Target, a TIGR00725 family protein from an Actinomycetes bacterium (possibly a single domain of it): MNTPPYVAVIGASNATEWELASAERVGQLLAEAGYVLVCGGLGGVMDAAARGSAAGGGISIGILPDNERDSASRHLTVAIATGFGEARNVIVARSADAVIAVGGDAVTQLRRLLPQMS

Starting binder, a 119-residue nanobody: QVQLVESGGGLVQAGGSLRLSCTASGRTSSIIDMAWFRQAPGKEREFLATVILGTDTIYYMDSVKGRFTISRDKGKNTVYLQMDSLKPEDTAVYYCTAEALGGLGYEYWGQGTQVTVSS

Predicted starting complex, target first:
């Protein structure tokens, strides 16, 4: 399969500094690997991951809970307004080939996934 | 293929300040972030702060936020750690580290520099 993998990144809007650093590192690593980042499109972990993706020249897709794109992270490549509220998280999950939950081990999780997804 | 050299450690009285520096050389274009860790005798290594090189975003652990400041000189491939309001609890060997693309986390480490804070 030559289609790039989609990887969902999930985590807190009010994340700790370590979680934000980890999310940004994950976003950058996904971008360098050529993988598409999918997230909820808002702040915290989602924004940090999108920022890392943009810095690495990657593609990021935000699946937003609102009817409008106004709350979207500025770093997203694509923002999709759904109006589904938290139910949009189903779309985030179903769009992805793998999910990274940002916490103390997110970068370790990602590095184990990268060889398996190529 | 990345070498890190720290400097700036030493002995200082509580309440004082030190500035550590770390210069990276070799294949530095692959580095995604540079971080500072420390290790006190008999304790595990502790992550302190990192700078994400692609975005210049800086993150600090709560234990040092407000007292320590990381900064960067892009032209010299150098990262600094300004340590203010030092406490005896900050006594440790301080390590500069780097994480590169294709690696397994923070795989590059400097030799370490001793910081000793006396009462």
């Amino acid at each position: 399969m030559n289609t790039p993998p989609y990887v969902a990144v999930i985590g807190a809007s009010n994340a700790t500094e370590w979680e934000l650093a980890s999310a940004e590192r994950v976003g950058q690593l996904l971008a360098e690997a050529g993988y598409v980042l999918v997230c909820g499109g808002l702040g915290g972990v989602m924004d940090a991951a999108a920022r890392g993706s943009a810095a690495g020249g990657g593609i990021s897709i935000g699946i937003l809970p609102d009817n409008e794109r106004d709350s979207a992270s500025r770093h997203l490549t694509v923002a999709i307004a759904t109006g589904f509220g938290e139910a949009r998280n189903v779309i985030v999950a179903r769009s992805a080939d793998a999910v990274i939950a940002v916490g103390g081990d997110a970068v370790t999780q990602l590095r184990r996934l990268l060889p398996q997804m190529s | 293929q990345v070498q890190l050299v720290e400097s700036g450690g030493g002995l200082v009285q509580a309440g004082g300040s030190l500035r550590l520096s770390c210069t990276a050389s070799g294949r530095t274009s692959s580095i995604i972030d540079m971080a500072w860790f420390r290790q006190a005798p008999g304790k595990e290594r502790e992550f302190l702060a990192t700078v994400i090189l692609g975005t210049d975003t800086i993150y600090y652990m709560d234990s040092v936020k407000g007292r320590f400041t990381i900064s960067r000189d892009k032209g010299k491939n150098t990262v600094y750690l300004q340590m203010d309001s030092l406490k005896p609890e900050d006594t440790a060997v301080y390590y500069c580290t780097a994480e590169a693309l294709g690696g397994l986390g923070y795989e590059y480490w400097g030799q370490g520099t001793q910081v000793t804070v006396s009462s």

The site is helical. Target Glu17, Glu24, Arg25, Arg51 and Arg111 supply charges, while Trp18, Leu20, Ala21 and Leu29 offer nonpolar surface. The nanobody meets it with all three CDR loops and part of its framework. Numbering is sequential along each chain, not by an antibody scheme. Every structure and outcome here is computed, and none is measured.

## Candidate 1: Ile52Phe

Ile52Phe, in CDR2, is predicted to be beneficial. Isoleucine lies against target Glu24, whereas phenylalanine also reaches Ala21 and Arg25, so the broad ring probably covers the helix better. Meanwhile, binder Glu99 gains packing against target Arg25 and loses its salt bridge to Arg111. This becomes the running best.

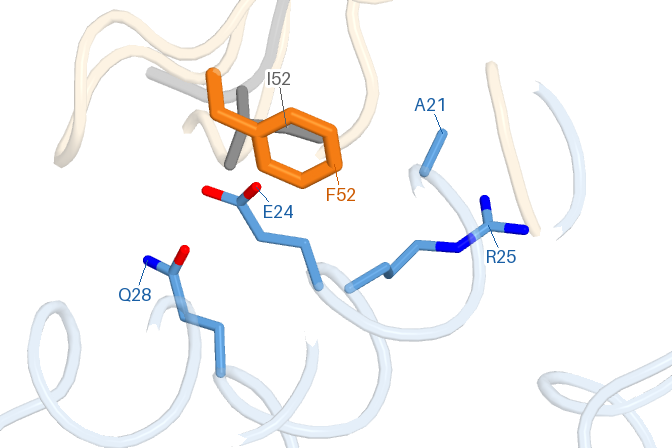
Ile52Phe beside target Ala21, Glu24, Arg25 and Gln28, with the old side chain gray, the new one orange and target residues blue. Only one of the repeated predictions is pictured each time, with dashes for its possible hydrogen bonds; the text goes by what most predictions agree on, which may be fewer bonds.

## Candidate 2: Gly54Met

Gly54Met, also in CDR2, is predicted to be strongly deleterious. The glycine grazes target Ala55, and with methionine no reliable complex emerges. A long side chain may not fit so close to the helix.

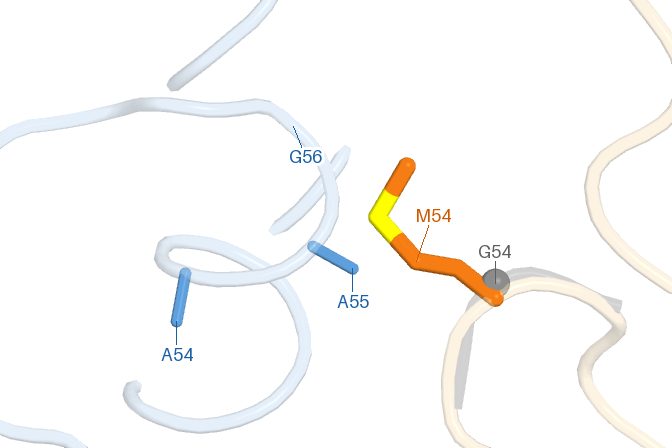
Gly54Met overlaid on the earlier pose, near target Ala54, Ala55 and Gly56.

## Candidate 3: Gly102Glu

For Gly102Glu, in CDR3, the prediction is strongly deleterious. Glycine only brushes target Arg111. Glutamate could in principle pair with that arginine, yet the binder's placement becomes uncertain. The loop may need glycine's backbone freedom.

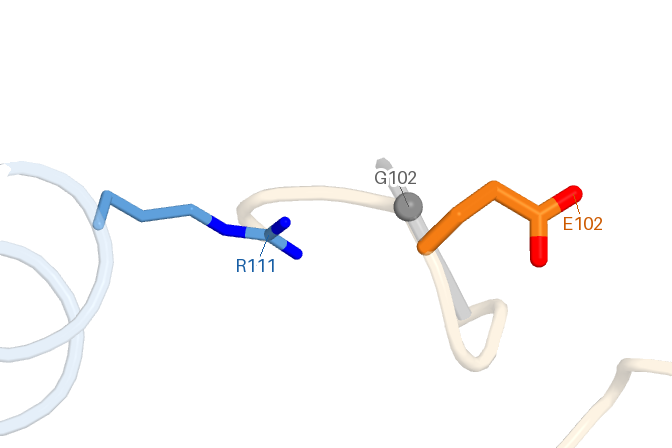
Gly102Glu overlaid on the earlier pose, near target Arg111.

## Candidate 4: Gly54Ala

Gly54Ala is predicted to be beneficial. Alanine keeps the light touch on target Ala55 and adds one on Gln28. A methyl group may fill a gap too small for methionine, or steady the loop. The running best now carries Phe52 and Ala54.

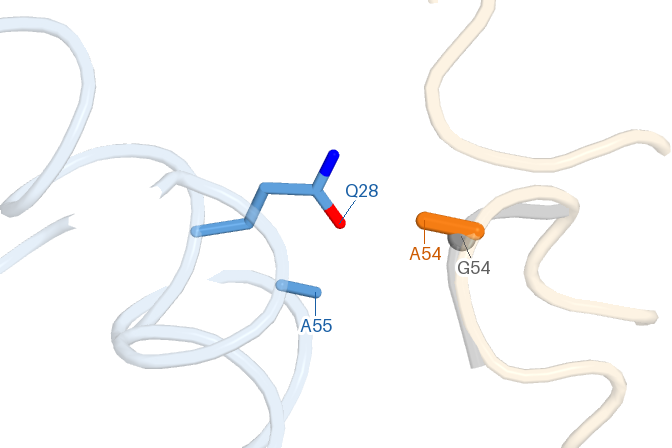
Gly54Ala beside target Gln28 and Ala55.

## Candidate 5: Asp33Ser

Asp33Ser, in CDR1, is predicted to be strongly deleterious. Aspartate forms a salt bridge with target Arg25, while the shorter, uncharged serine holds no lasting contact with the target. Losing the ion pair is the likely cost.

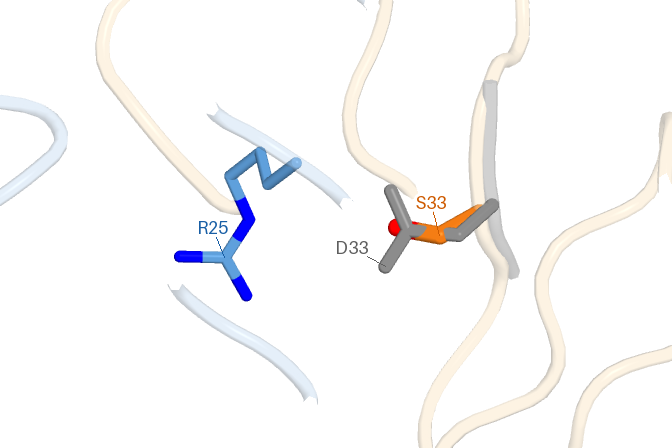
Asp33Ser beside target Arg25.

## Candidate 6: Glu99Ile

A strongly deleterious effect is predicted for Glu99Ile, in CDR3. Glutamate both rests against target Arg25 and pairs with its charge. Isoleucine could offer only packing, and it yields no dependable pose. The arginine-rich surroundings seem to favor an acid.

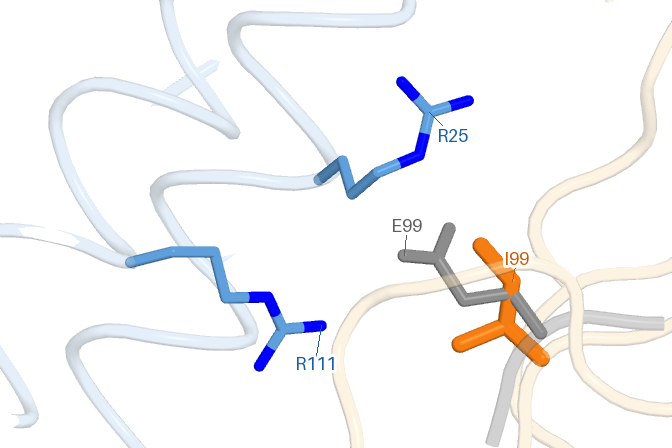
Glu99Ile overlaid on the earlier pose, near target Arg25 and Arg111.

## Candidate 7: Thr57Lys

Thr57Lys, in CDR2, is predicted to be strongly deleterious. In the running best, threonine sits against target Glu24 and hydrogen-bonds to Arg51. With lysine, the complex is not convincingly modelled. Its long, positive side chain may be poorly accommodated beside the arginine.

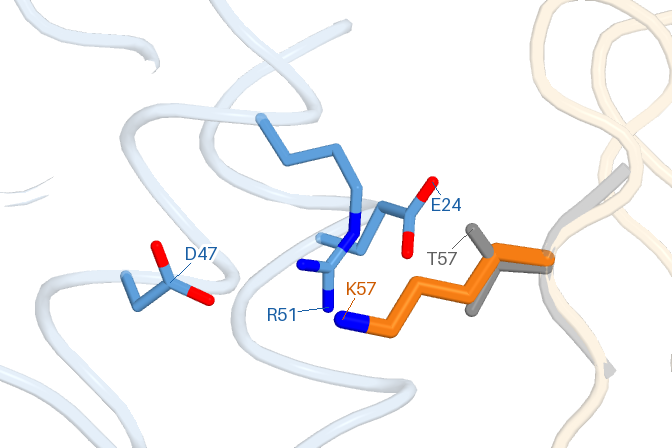
Thr57Lys overlaid on the earlier pose, near target Glu24, Asp47 and Arg51.

## Candidate 8: Thr57Asp

The prediction for Thr57Asp is also strongly deleterious. Aspartate could complement target Arg51, but would sit close to the negative Glu24, and no trustworthy pose results. Since both charges fare badly, a neutral residue probably suits this spot between opposite charges.

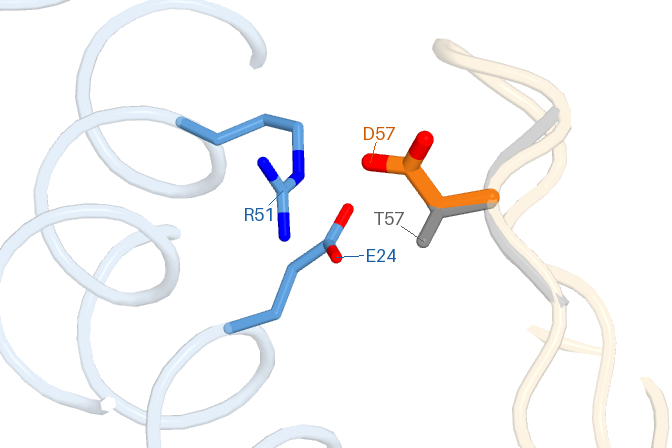
Thr57Asp overlaid on the earlier pose, near target Glu24 and Arg51.

## Candidate 9: Thr55Lys

Thr55Lys, in CDR2, is predicted to be strongly deleterious. This threonine hydrogen-bonds to target Glu24 and leans on Arg51. Lysine leaves the docking uncertain, perhaps because it overshoots the glutamate and crowds the arginine.

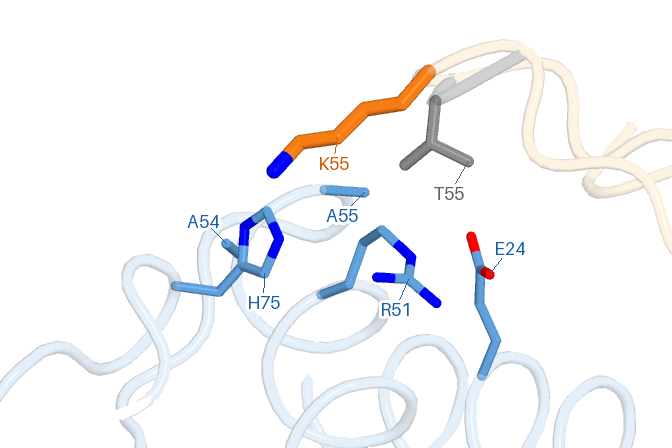
Thr55Lys overlaid on the earlier pose, near target Glu24, Arg51 and Ala55.

## Candidate 10: Gly103Arg

Gly103Arg, in CDR3, comes out as strongly deleterious in the prediction. The glycine backbone hydrogen-bonds to target Arg111, and the variant finds no clear binding position. Arginine may distort the loop, and it would bring two positive charges together.

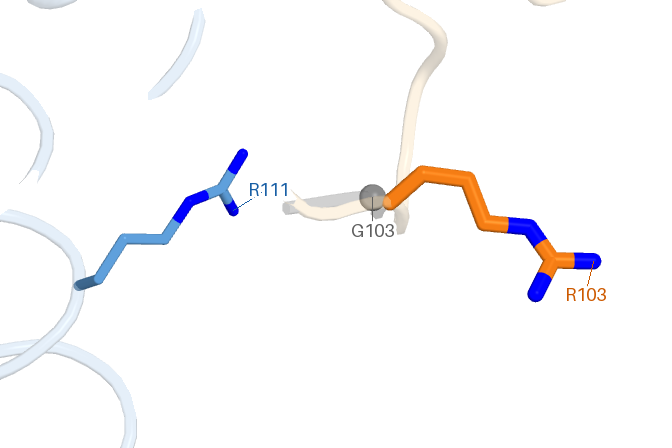
Gly103Arg overlaid on the earlier pose, near target Arg111.

## Candidate 11: Tyr59Gln

Tyr59Gln, in CDR2, is predicted to be strongly deleterious. Tyrosine lies across target Glu17, Leu20, Ala21 and Glu24, and hydrogen-bonds to Glu24 and Arg51. Glutamine can form hydrogen bonds but lacks the ring's reach and surface, which may be why no reliable complex appears.

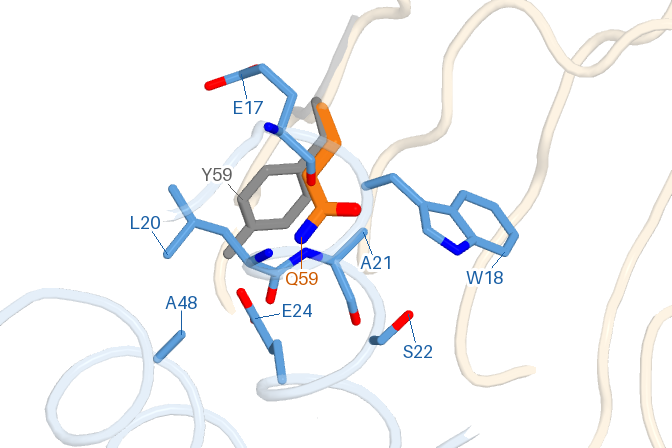
Tyr59Gln overlaid on the earlier pose, near target Glu17, Leu20, Ala21 and Glu24.

## Candidate 12: Thr57Tyr

Thr57Tyr is predicted to be strongly deleterious as well. Tyrosine retains a hydroxyl but holds it much farther out, and the pose is unresolved. Taken with lysine and aspartate, this suggests that the spot by target Glu24 and Arg51 needs compactness as well as neutrality.

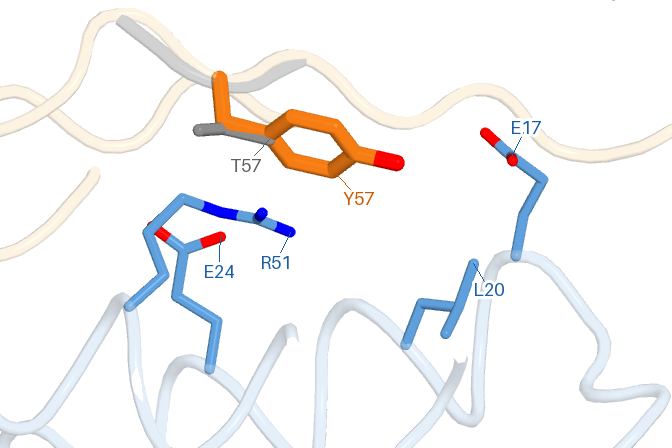
Thr57Tyr overlaid on the earlier pose, near target Glu17, Leu20, Glu24 and Arg51.

## Candidate 13: Asp33Glu

For Asp33Glu, the predicted effect is strongly deleterious. Glutamate keeps the charge that pairs with target Arg25 and adds just one methylene, yet gives no dependable pose. Read alongside serine, it implies that both charge and reach matter.

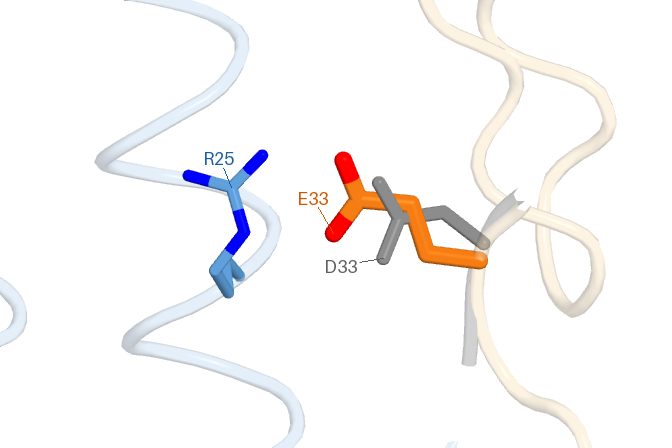
Asp33Glu overlaid on the earlier pose, near target Arg25.

## Candidate 14: Phe52Tyr

Phe52Tyr is predicted to be strongly deleterious. Phenylalanine nestles against target Ala21, Glu24 and Arg25, and one added hydroxyl leaves the binder without a convincing placement. The space may accept more than isoleucine but have no room or partner for a polar tip.

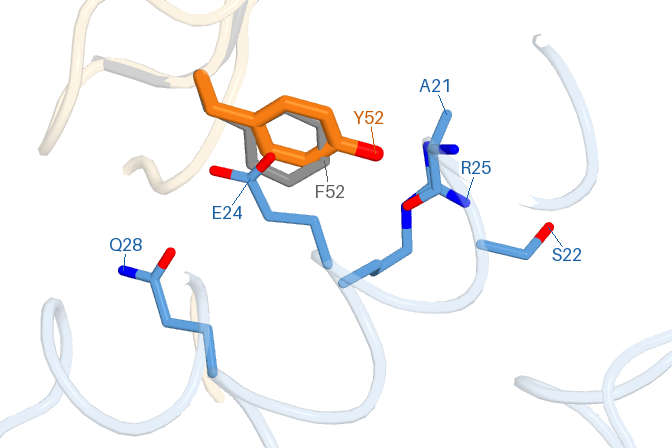
Phe52Tyr overlaid on the earlier pose, near target Ala21, Ser22, Glu24 and Arg25.

## Candidate 15: Thr55Glu

Thr55Glu carries a strongly deleterious prediction. It replaces a hydrogen-bond partner of target Glu24 with a like charge, and the docking becomes uncertain despite the nearby Arg51. As lysine also fares badly, a short, neutral side chain seems preferred.

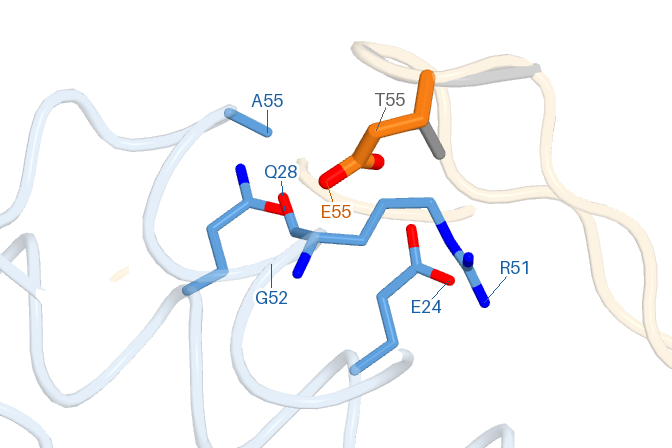
Thr55Glu overlaid on the earlier pose, near target Glu24, Gln28 and Arg51.

## Candidate 16: Ala54Asp

Ala54Asp is predicted to be strongly deleterious. Alanine just meets target Gln28 and Ala55, whereas aspartate gives no trustworthy complex. As with methionine, size is a plausible cause, perhaps compounded by a charge near target Glu24.

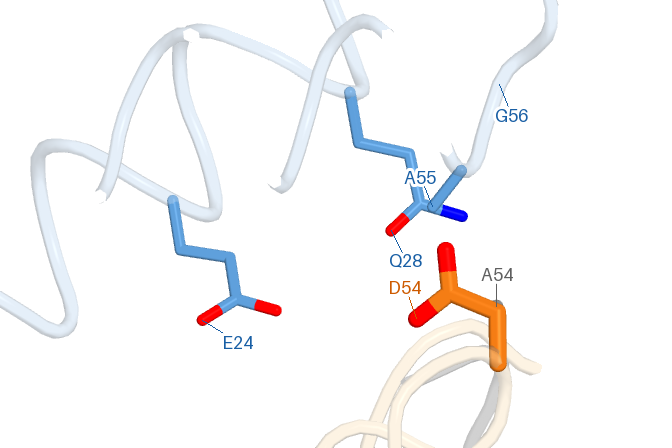
Ala54Asp overlaid on the earlier pose, near target Glu24, Gln28 and Ala55.

## Candidate 17: Tyr106Glu

Tyr106Glu, in CDR3, is predicted to be beneficial. In the running best, tyrosine hydrogen-bonds to target Arg25, while glutamate only skims Arg111. Elsewhere, the backbones of binder Leu104 and Gly105 gain hydrogen bonds to target Arg111, and framework Phe37 comes to rest on target Trp18. Two salt bridges disappear, from binder Lys65 to target Glu17 and from binder Glu99 to target Arg25.

Glutamate's own contact does not explain the gain, which may come from CDR3 resettling around target Arg111. The change is kept.

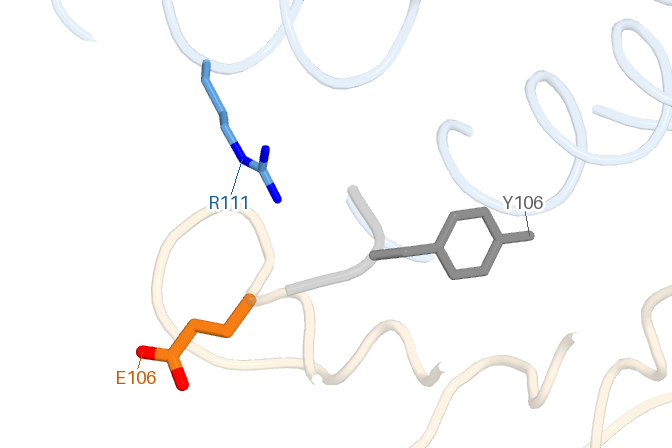
Tyr106Glu near target Arg111, with the old binder overlaid on the new pose.

## What the predictions favor

The best design overall combines Ile52Phe, Gly54Ala and Tyr106Glu. It is predicted to be far better than the start, with a confidently modelled interface.

Its sequence: QVQLVESGGGLVQAGGSLRLSCTASGRTSSIIDMAWFRQAPGKEREFLATVFLATDTIYYMDSVKGRFTISRDKGKNTVYLQMDSLKPEDTAVYYCTAEALGGLGEEYWGQGTQVTVSS

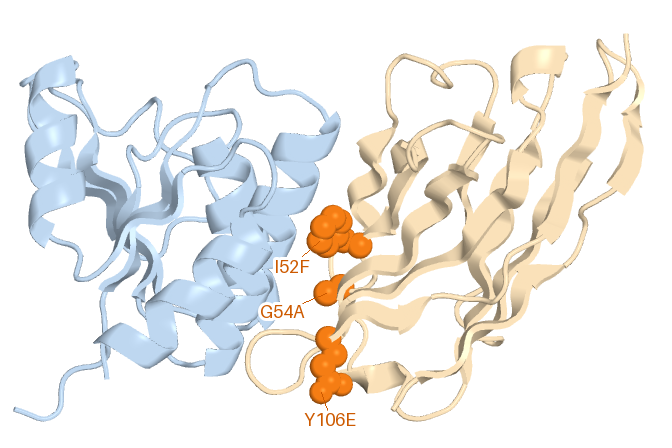
The whole final complex, with the target pale blue, the binder pale orange and the changed side chains as orange spheres.

In CDR2, the predictions favor aromatic rings laid along the target helix: phenylalanine at 52 over Ala21, Glu24 and Arg25, and tyrosine at 59, which also hydrogen-bonds to Glu24 and Arg51. Small, neutral residues suit the positions between them, with alanine at 54 and threonine at 55 and 57.

The target's arginines favor precisely placed acids. Binder Asp33 pairs with Arg25, and binder Glu99 ends up packing against Arg25 while pairing with Arg111. Target Arg111 also bonds to the CDR3 backbone, where the predictions favor glycine at 102 and 103 and glutamate over tyrosine at 106. Binder Phe37, Phe47 and Met61 cover target Trp18, and binder Ile32 and Leu101 add packing, though none of these is varied.

The predictions argue against bulk or charge at binder positions 54, 55 and 57, large charged replacements for the two glycines, and loss of the ring at 59 or the acids at 33 and 99. Even conservative changes, such as an extra methylene at 33 or a hydroxyl at 52, are disfavored. A nearby opposite charge is not enough to justify a change, because the side chain must also fit.